# Fitting a minibinder to a death-on-curing family toxin

This site asks a binder to cover a hydrophobic patch while accommodating the charges around it. Leucine, isoleucine and alanine side chains lie between an acidic edge and a region of mixed charge, and burying a charge without a partner is generally costly. The target is a death-on-curing family toxin of a type II toxin-antitoxin system, from an uncultured Fretibacterium species. All structures and binding effects here are model predictions, not experimental findings.

Target sequence: MSSQGIEWLDEEAILDAVLLLQEQYAGDPIGIINLNPIGYVANLAAVSHYYGSDILALAAVIGRSIIQGHPLQDGNKRLGILLMTLFLSENGLRLQASEKEIAETALSLARGTLDFNGLRSWLEAHTCREKIFSEEEG

Starting binder, 69 residues: MSDAELIRSAERYVARTSDPREAIAFLRAVEEEMKASGSASPREVRRLGIKLFILEFLESRSPRSLLRD

A model of the two together, with the target as the first chain:
């Protein structure tokens, strides 16, 4: 899976995110109603050659696939942003945007008014390289 | 104690605490012990790191304000 130097999200990580997200929505249903977007993201490595090592493009695919694919009854915008930012973090990048900016971008994806190229450009403007914490601890 | 037992112990602690910041701090301490022991499975260290990321994401953002469908 990491033969390309990319740290992929597997199904286990995605389902952990769903489970933990559900615990935050007491009284709200967030059950899975469509597994296809989850399966697609979990197997993204199999089709990743179209994106090369473009981490921002891959993150954009993840976020868009979840938000527009609507795998959950509720919480799809949060799940999409969570998985997109988790993927960035696993690959040495960090999303830097206000809660309002993130919410507006997620809404635009859900409405279909922000396309893949727009999301990738947005990520490029709001992502920075993660600091190497092991050096700072040492 | 095995890495799997450390993770299960940490999950039991998190389940009984009402303060998410305290739970995160405890899991960070578990993560550091696993790394320092030198016997930690890389897969289990990564899985704990992913859980920590998810918990920190959820604690740092309002679950009901801006991202609800």
């Amino acid at each position: 899976m990491s033969s390309q130097g990319i740290e992929w999200l597997d199904e286990e990580a995605i389902l952990d995110a769903v489970l933990l997200l559900q615990e935050q929505y007491a009284g709200d249903p967030i059950g899975i109603i469509n597994l296809n977007p989850i399966g697609y993201v979990a197997n993204l490595a199999a089709v990743s050659h179209y994106y090369g090592s473009d981490i921002l493009a891959l993150a954009a695919v993840i976020g868009r696939s979840i938000i527009q694919g609507h795998p959950l009854q509720d919480g799809n915008k949060r799940l999409g942003i969570l998985l997109m930012t988790l993927f960035l973090s696993e690959n040495g990048l960090r999303l830097q945007a206000s809660e309002k900016e993130i919410a507006e971008t997620a809404l635009s994806l859900a409405r279909g008014t922000l396309d893949f190229n727009g999301l990738r450009s947005w990520l490029e403007a709001h992502t920075c390289r993660e600091k190497i914490f092991s050096e700072e601890e040492g | 104690m095995s890495d799997a037992e450390l993770i299960r112990s940490a999950e039991r602690y998190v389940a009984r605490t009402s303060d998410p910041r305290e739970a995160i701090a405890f899991l960070r301490a578990v993560e550091e012990e696993m790394k320092a022991s030198g016997s930690a499975s890389p897969r289990e260290v990564r899985r704990l790191g992913i859980k920590l990321f998810i918990l920190e994401f959820l604690e740092s953002r309002s679950p009901r304000s801006l991202l609800r469908d």

The binder lays its third helix across the patch, while its fourth helix and tail reach toward target Lys77, Arg78 and Glu99. Each trial mutates the running best, initially this starting design, and is compared with it. Mutations always refer to the binder and carry forward only where stated.

## The tail and the acidic edge

Trial 1. What does L67T do in the binder's tail, where Leu67 rests against target Arg78 and Ala103?

Result: It is predicted to be neutral. Threonine holds no lasting contact, and binder Arg68 loses its salt bridge to target Asp74. A new backbone hydrogen bond from binder Arg61 to target Arg78 may compensate.

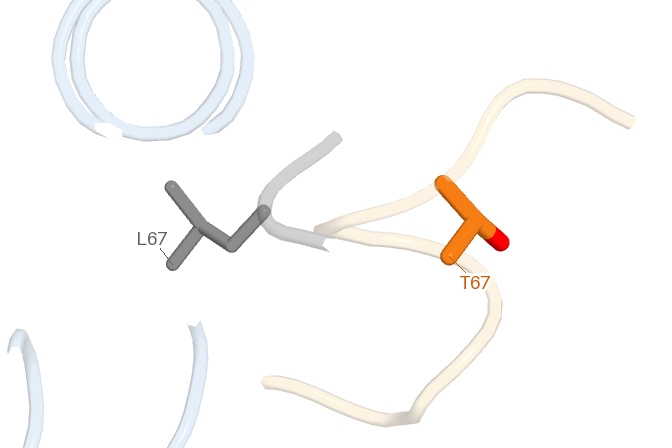
L67T, with the old binder laid onto the new pose, the old side chain gray and the new one orange; target residues, blue in close-ups, are too distant to draw. Only one of the repeated predictions is pictured each time, with dashes for its possible hydrogen bonds; the description keeps to bonds found in a majority of the models.

Trial 2. Binder Arg43, in the third helix, has no stable target partner. What follows from R43F?

Result: No change is predicted. The ring only grazes target Glu12, whose charge probably offers little to a hydrophobic group.

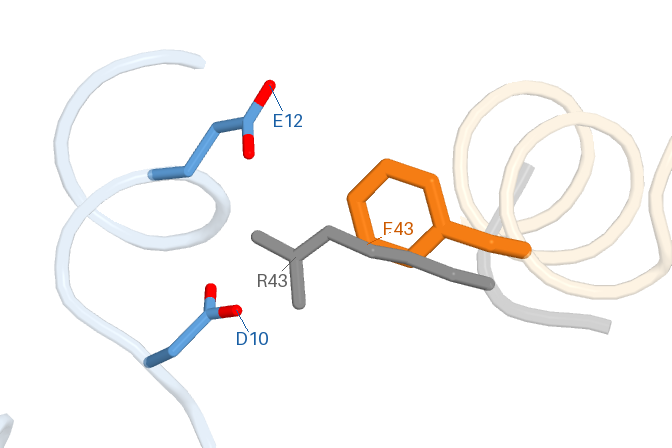
R43F with target Asp10 and Glu12.

Trial 3. How does S65K fare in the fourth helix, where binder Ser65 makes no consistent contact?

Result: The mutation is predicted to be neutral. Lysine finds no partner either. Binder Arg68 again loses its bridge to target Asp74, suggesting that this pairing is dispensable.

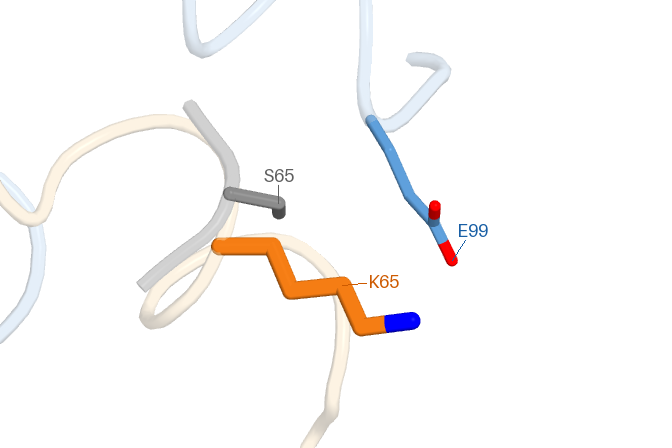
S65K with target Glu99.

Trial 4. What if the unengaged binder Arg43 becomes tyrosine, through R43Y?

Result: Neither gain nor loss is predicted. Tyrosine hydrogen-bonds to target Glu12, but that bond may merely replace one with water.

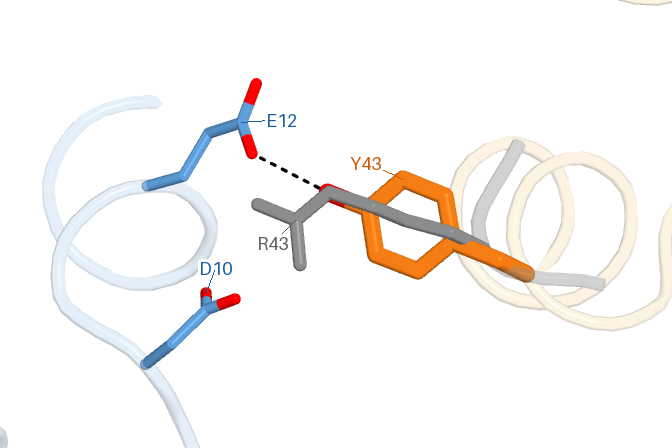
R43Y with target Asp10 and Glu12.

## The hydrophobic face and its flanks

Trial 5. In the binder's third helix, Arg46 pairs with target Glu7 and Glu90 and bonds to the Trp8 backbone, while binder Phe57 covers target Ile81 and Leu82. Tail residue Leu67 meets target Arg78 and Ala103, and binder Asp69 sits by target Asp74 while bridging to Lys77. What do R46H, F57Y, L67E and D69Q do together?

Result: They are predicted to be deleterious. The binder shifts, leaving histidine bonded only to target Glu90, tyrosine against target Leu82 and Thr85, and both new tail residues disengaged. Lost salt bridges may contribute, although others form or persist and no mutation is isolated.

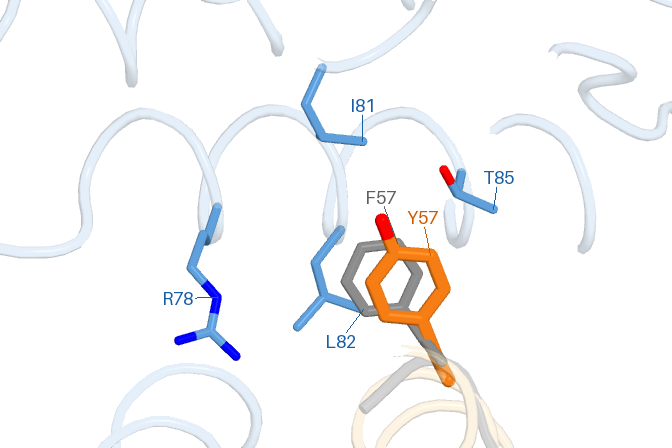
F57Y with target Arg78, Ile81, Leu82 and Thr85.

Trial 6. Binder Arg47 forms salt bridges with target Glu12 and Asp16, as binder Arg68 does with target Asp28 and Asp74. Binder Phe57 lies on the patch, and Pro63 has no partner. What comes of R47N, F57M, P63E and R68N?

Result: The predicted loss is large. The binder cannot be placed reliably, so new contacts are unknown. Removing arginines that pair with acids at both ends of the site is a plausible cause.

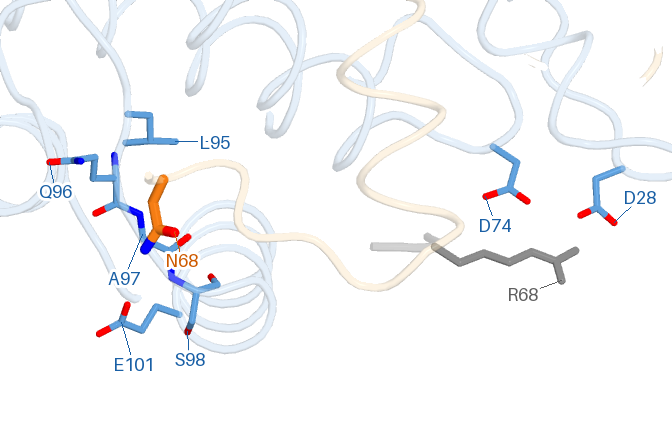
R68N, laid onto the earlier design's pose, with target Asp28, Asp74, Leu95, Gln96, Ala97, Ser98 and Glu101.

Trial 7. Binder Phe53 meets target Leu82, Thr85, Leu86 and Ser89, and binder Leu58 meets target Leu20, Leu21 and Gln24. What happens when R47T, F53Y, L58H and L67I alter these, the acid-paired arginine and the tail leucine?

Result: The set is predicted to be strongly deleterious, with no dependable binding arrangement. Polar groups may suit the hydrophobic patch poorly, though losing the arginine could also matter.

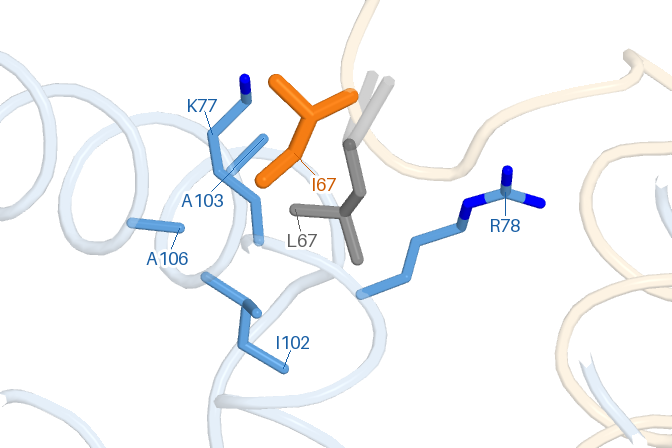
L67I with target Lys77, Arg78, Ile102, Ala103 and Ala106.

Trial 8. Binder Lys51 brushes target Asp16 and Leu20, binder Ser65 is free, and binder Leu66 touches target Ala103. How do K51R, S65L and L66V fare?

Result: They are predicted to be neutral. Arginine forms a salt bridge with target Asp16, the new leucine stays free, and valine still reaches target Ala103. The added bridge brings no evident benefit in this combination.

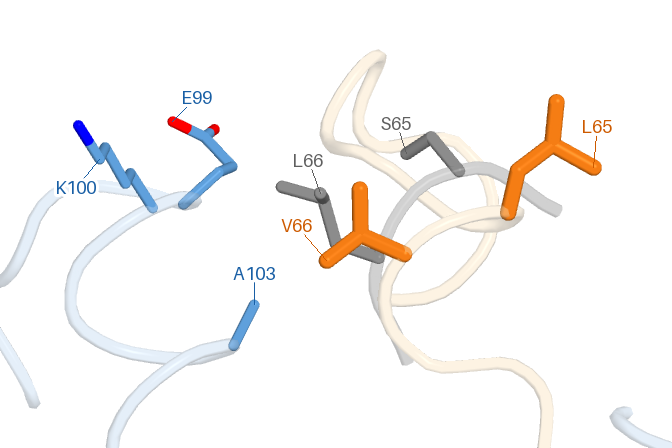
L66V and S65L with target Glu99, Lys100 and Ala103.

Trial 9. Binder Ile50 nestles among target Ala13, Leu86 and Glu90, binder Phe57 covers target Ile81 and Leu82, and binder Asp69 pairs with target Lys77. What is the effect of I50M, F57L and D69T?

Result: A large loss is predicted, and the binder's placement becomes uncertain. Both helix replacements remain hydrophobic, so shape may matter, but the tail mutation could share responsibility.

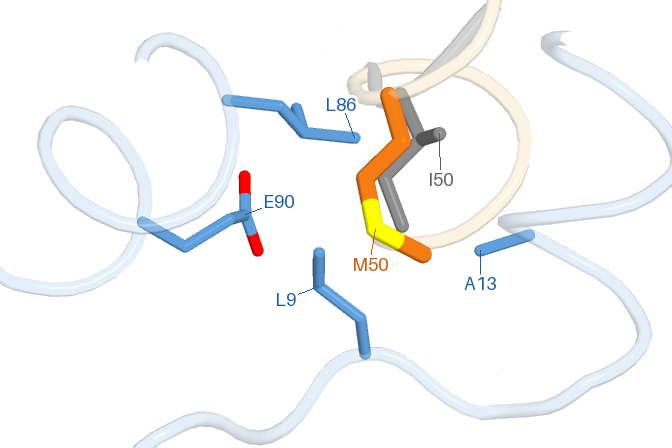
I50M with target Leu9, Ala13, Leu86 and Glu90.

## The fourth helix and its surroundings

Trial 10. Binder Pro63 sits in the fourth helix without a regular target contact. What does P63A do?

Result: It is predicted to be beneficial and joins the running best. Alanine only skims target Arg78, but binder Leu66 now reaches target Lys77, Arg78 and Ile81, while binder Arg68 releases target Asp74. Removing proline's backbone constraint may let the helix settle closer.

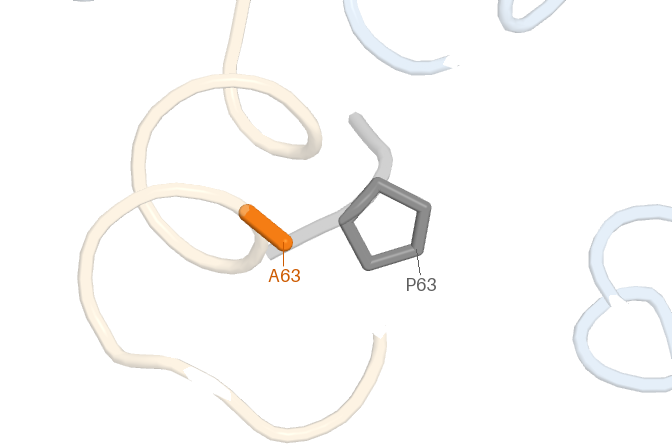
P63A, with the old binder laid onto the new pose and no target residue near enough to draw.

Trial 11. Binder Ser2 is unengaged, while binder Arg47, Ser62 and Leu67 contact target Glu12, Glu99 and Arg78, respectively. What follows from S2T, R47Y, S62E and L67R?

Result: They give a large predicted loss, with no trustworthy structure of the complex. Charge is a possible explanation: a salt bridge is removed, and glutamate and arginine are each introduced near a like charge.

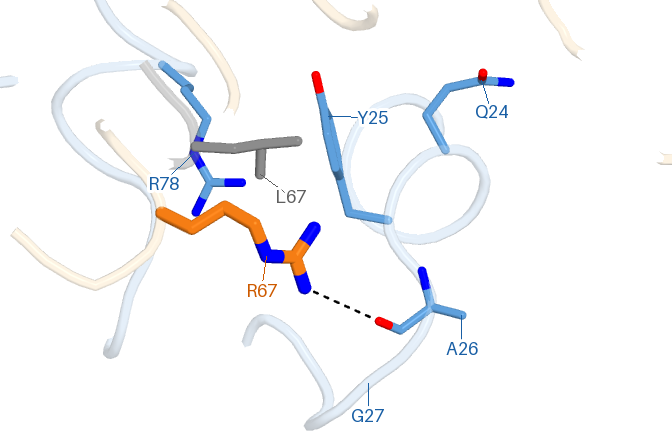
L67R with target Gln24, Tyr25, Ala26, Gly27 and Arg78.

Trial 12. What does D3A do in the first helix, where binder Asp3 has no target partner?

Result: It is predicted to be neutral, probably because alanine also stays outside the interface.

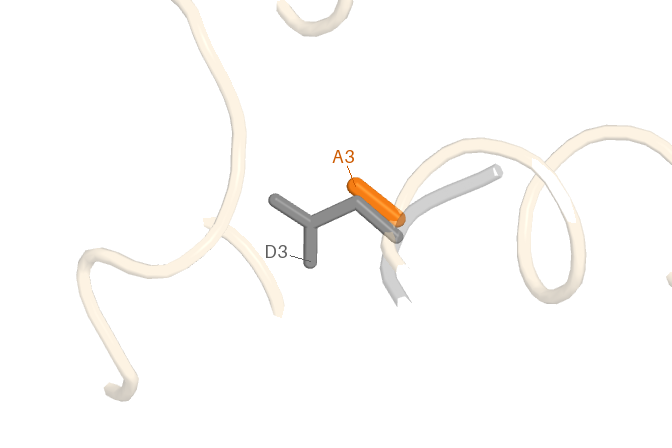
D3A, with no target residue near enough to draw.

Trial 13. Binder Leu67 leans on target Arg78. How does L67F fare?

Result: It is predicted to be deleterious. Phenylalanine meets the same arginine, so the contacts do not explain the loss. Since threonine is tolerated in the starting design, the ring may be too bulky.

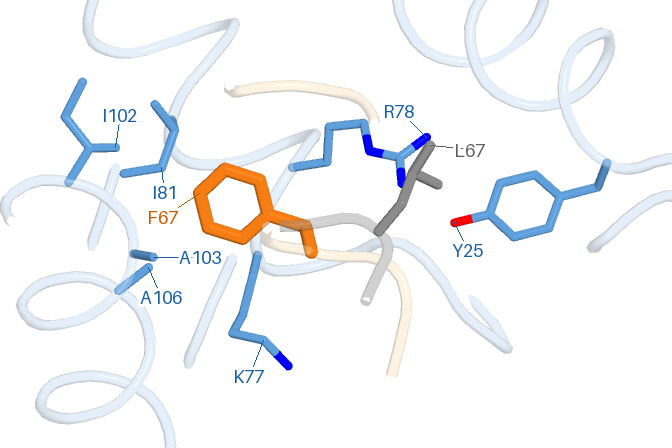
L67F with target Tyr25, Lys77, Arg78, Ile81, Ile102, Ala103 and Ala106.

Trial 14. Binder Arg61, at the start of the fourth helix, lightly touches target Glu99. What comes of R61P?

Result: No change is predicted. Proline keeps the same faint contact and is probably tolerated because a helix's first turn does not need its missing backbone hydrogen.

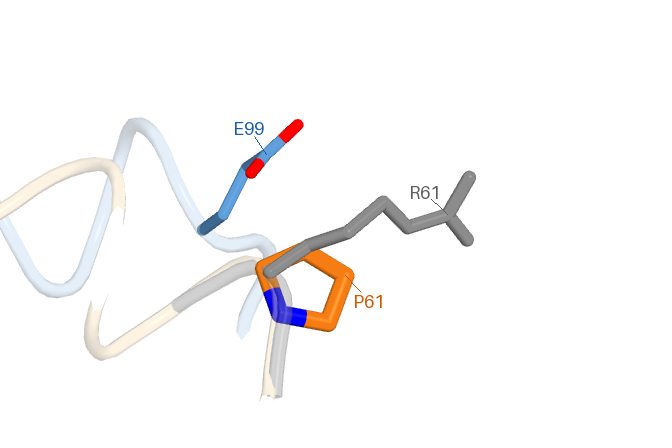
R61P with target Glu99.

Trial 15. Binder Ser65 now brushes target Glu99 and Ala103. What does S65V do?

Result: It is predicted to be neutral. Valine has no stable partner, and binder Leu66 withdraws from target Lys77, Arg78 and Ile81. New contacts may offset this: binder Phe57 and Ala63 meet target Arg78, and binder Arg61 meets target Glu99.

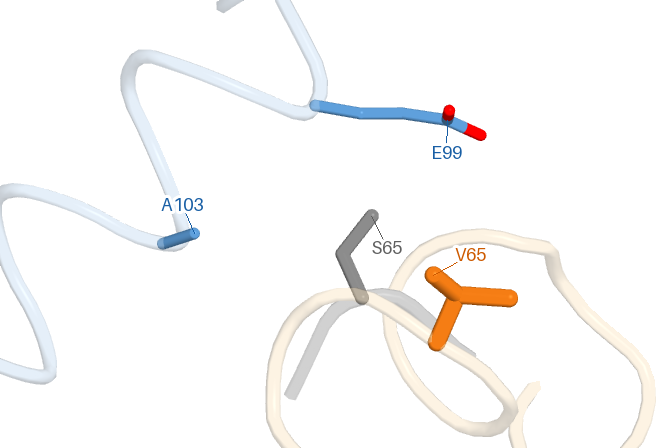
S65V with target Glu99 and Ala103.

Trial 16. In the running best, Ala10 in the first helix and Arg68 in the tail lack lasting contacts, and Arg61 grazes target Glu99. What do A10G, R61P and R68P do together?

Result: They bring a predicted gain, and all carry forward. Glycine stays unengaged, binder Pro61 rests on target Glu99, and binder Pro68 makes a backbone hydrogen bond to target Lys77. Binder Phe57 and Ala63 reach target Arg78, and binder Asp69 bonds to the backbone of target Gly75. Proline may stiffen the tail usefully. R61P alone is predicted to be neutral, so the gain probably needs at least one of the other mutations.

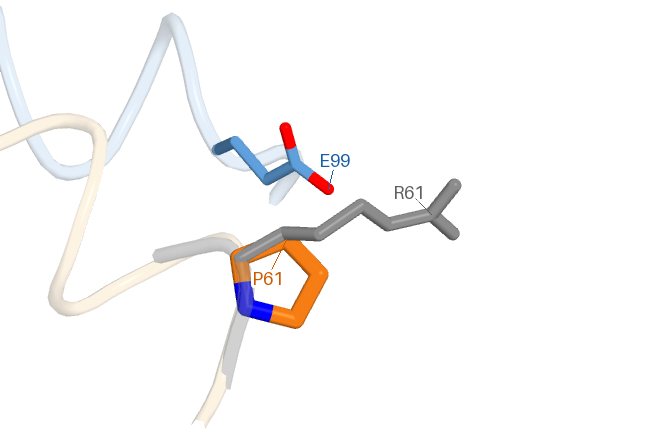
R61P with target Glu99.

## Where the third and fourth helices meet the target

Trial 17. Binder Ile54 contacts target Asp16, Ala17, Leu20 and Leu82, and binder Leu55 touches target Leu20. Binder Ser65 bonds to the backbone of target Glu99, while binder Leu66 sits among target Lys77, Arg78, Ile81, Ile102 and Ala103. How do I54T, L55F, S65N and L66I fare?

Result: They are predicted to be deleterious. Phenylalanine keeps target Leu20 and asparagine bonds to target Glu99, but threonine loses target Asp16 and isoleucine loses target Ile102. Binder Phe57 and Ala63 also leave target Arg78. Looser packing may outweigh the tail's new backbone hydrogen bonds.

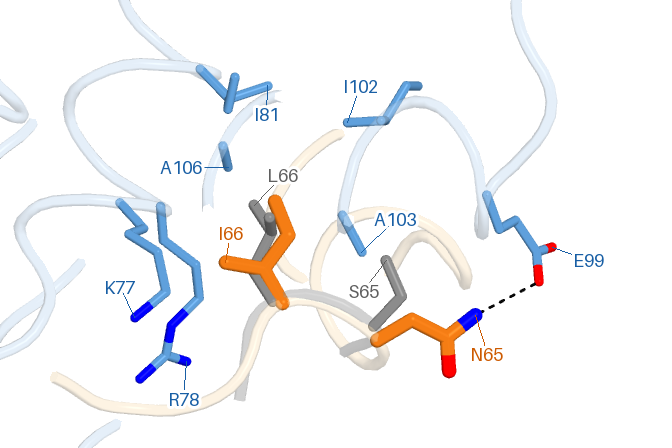
L66I and S65N with target Lys77, Arg78, Ile81, Glu99, Ile102, Ala103 and Ala106.

Trial 18. Binder Ser18 is free, binder Glu59 bonds to target Gln24, binder Pro61 rests on target Glu99, and binder Ser62 skims target Glu99 and Ile102. What follows from S18P, E59A, P61R and S62F?

Result: A loss is predicted. Phenylalanine reaches target Ile81 and Ile102, but alanine and arginine only graze their partners, and the new proline has none. Binder Ser65 loses its hydrogen bond, and binder Phe57 and Ala63 leave target Arg78. These scattered losses may outweigh the ring's contacts.

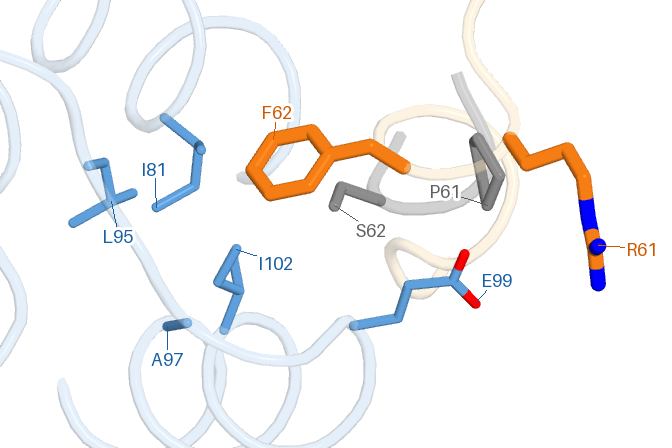
S62F and P61R with target Ile81, Leu95, Ala97, Glu99 and Ile102.

Trial 19. Binder Pro20 and Phe26, in the second helix, and Val45, in the third, have no regular partners, while binder Ser62 skims target Glu99 and Ile102. What is the effect of P20L, F26Y, V45I and S62K?

Result: The set is predicted to be beneficial and enters the running best. The new leucine meets target Gln24, which loses a backbone hydrogen bond with binder Leu58. Lysine lies along target Glu99 and Ile102 and bonds to the Ala97 backbone, while tyrosine and isoleucine remain unengaged. Lysine's long chain and positive tip plausibly suit this partly hydrophobic, partly acidic spot, but its contribution is not isolated.

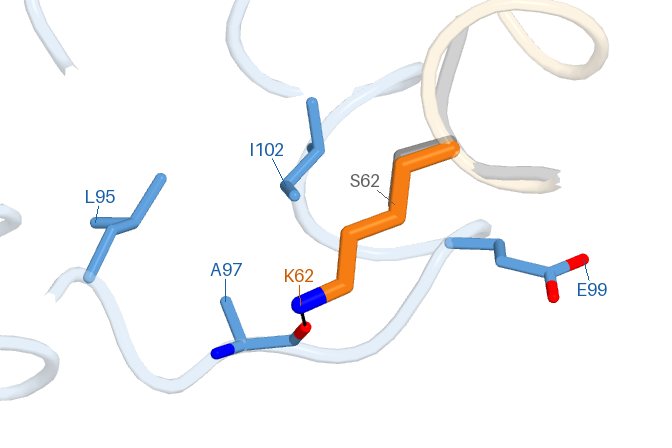
S62K with target Leu95, Ala97, Glu99 and Ile102.

## The whole interface

The overall best design comes from trial 19 and shows a large predicted gain over the start. It carries A10G, P20L, F26Y, V45I, R61P, S62K, P63A and R68P, and its interface is modelled with confidence.

Final binder: MSDAELIRSGERYVARTSDLREAIAYLRAVEEEMKASGSASPREIRRLGIKLFILEFLESPKARSLLPD

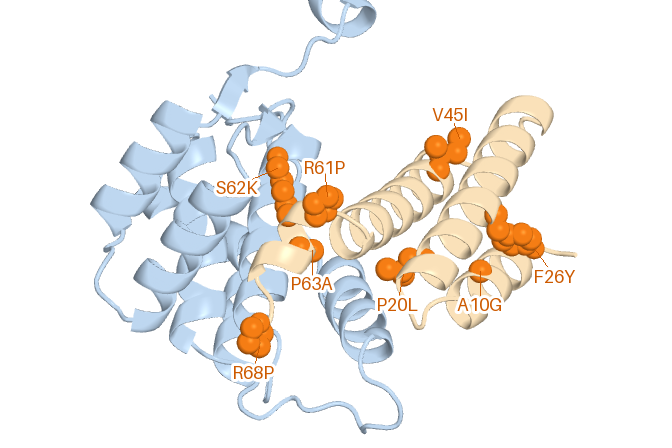
The final complex, with the target pale blue, the binder pale orange and side chains that differ from the start as orange spheres.

## What this target wants from a binder

The predictions favor a hydrophobic face on the third helix, with binder Ile50, Phe53, Ile54, Leu55, Phe57 and Leu58 covering the patch around target Leu20, Leu82 and Leu86. At the acidic edge, they favor keeping binder Arg46 and Arg47 opposite target Glu90 and Glu12. Every trial that alters these positions gives a predicted loss, although always with several mutations at once.

In the binder's fourth helix, the clearest preference is alanine over proline at position 63, which accompanies closer packing of Leu66 against target Lys77, Arg78 and Ile81. Binder prolines at 61 and 68, lysine at 62 and leucine at 20 are favored only as parts of combinations.

The predictions argue against phenylalanine at binder position 67 and, less directly, against reshaping the hydrophobic face, making it more polar or placing like charges opposite target Arg78 and Glu99. An extra hydrogen bond or salt bridge at the edge need not improve predicted binding. The favored designs preserve the hydrophobic face and seat the fourth helix and tail closely beside it.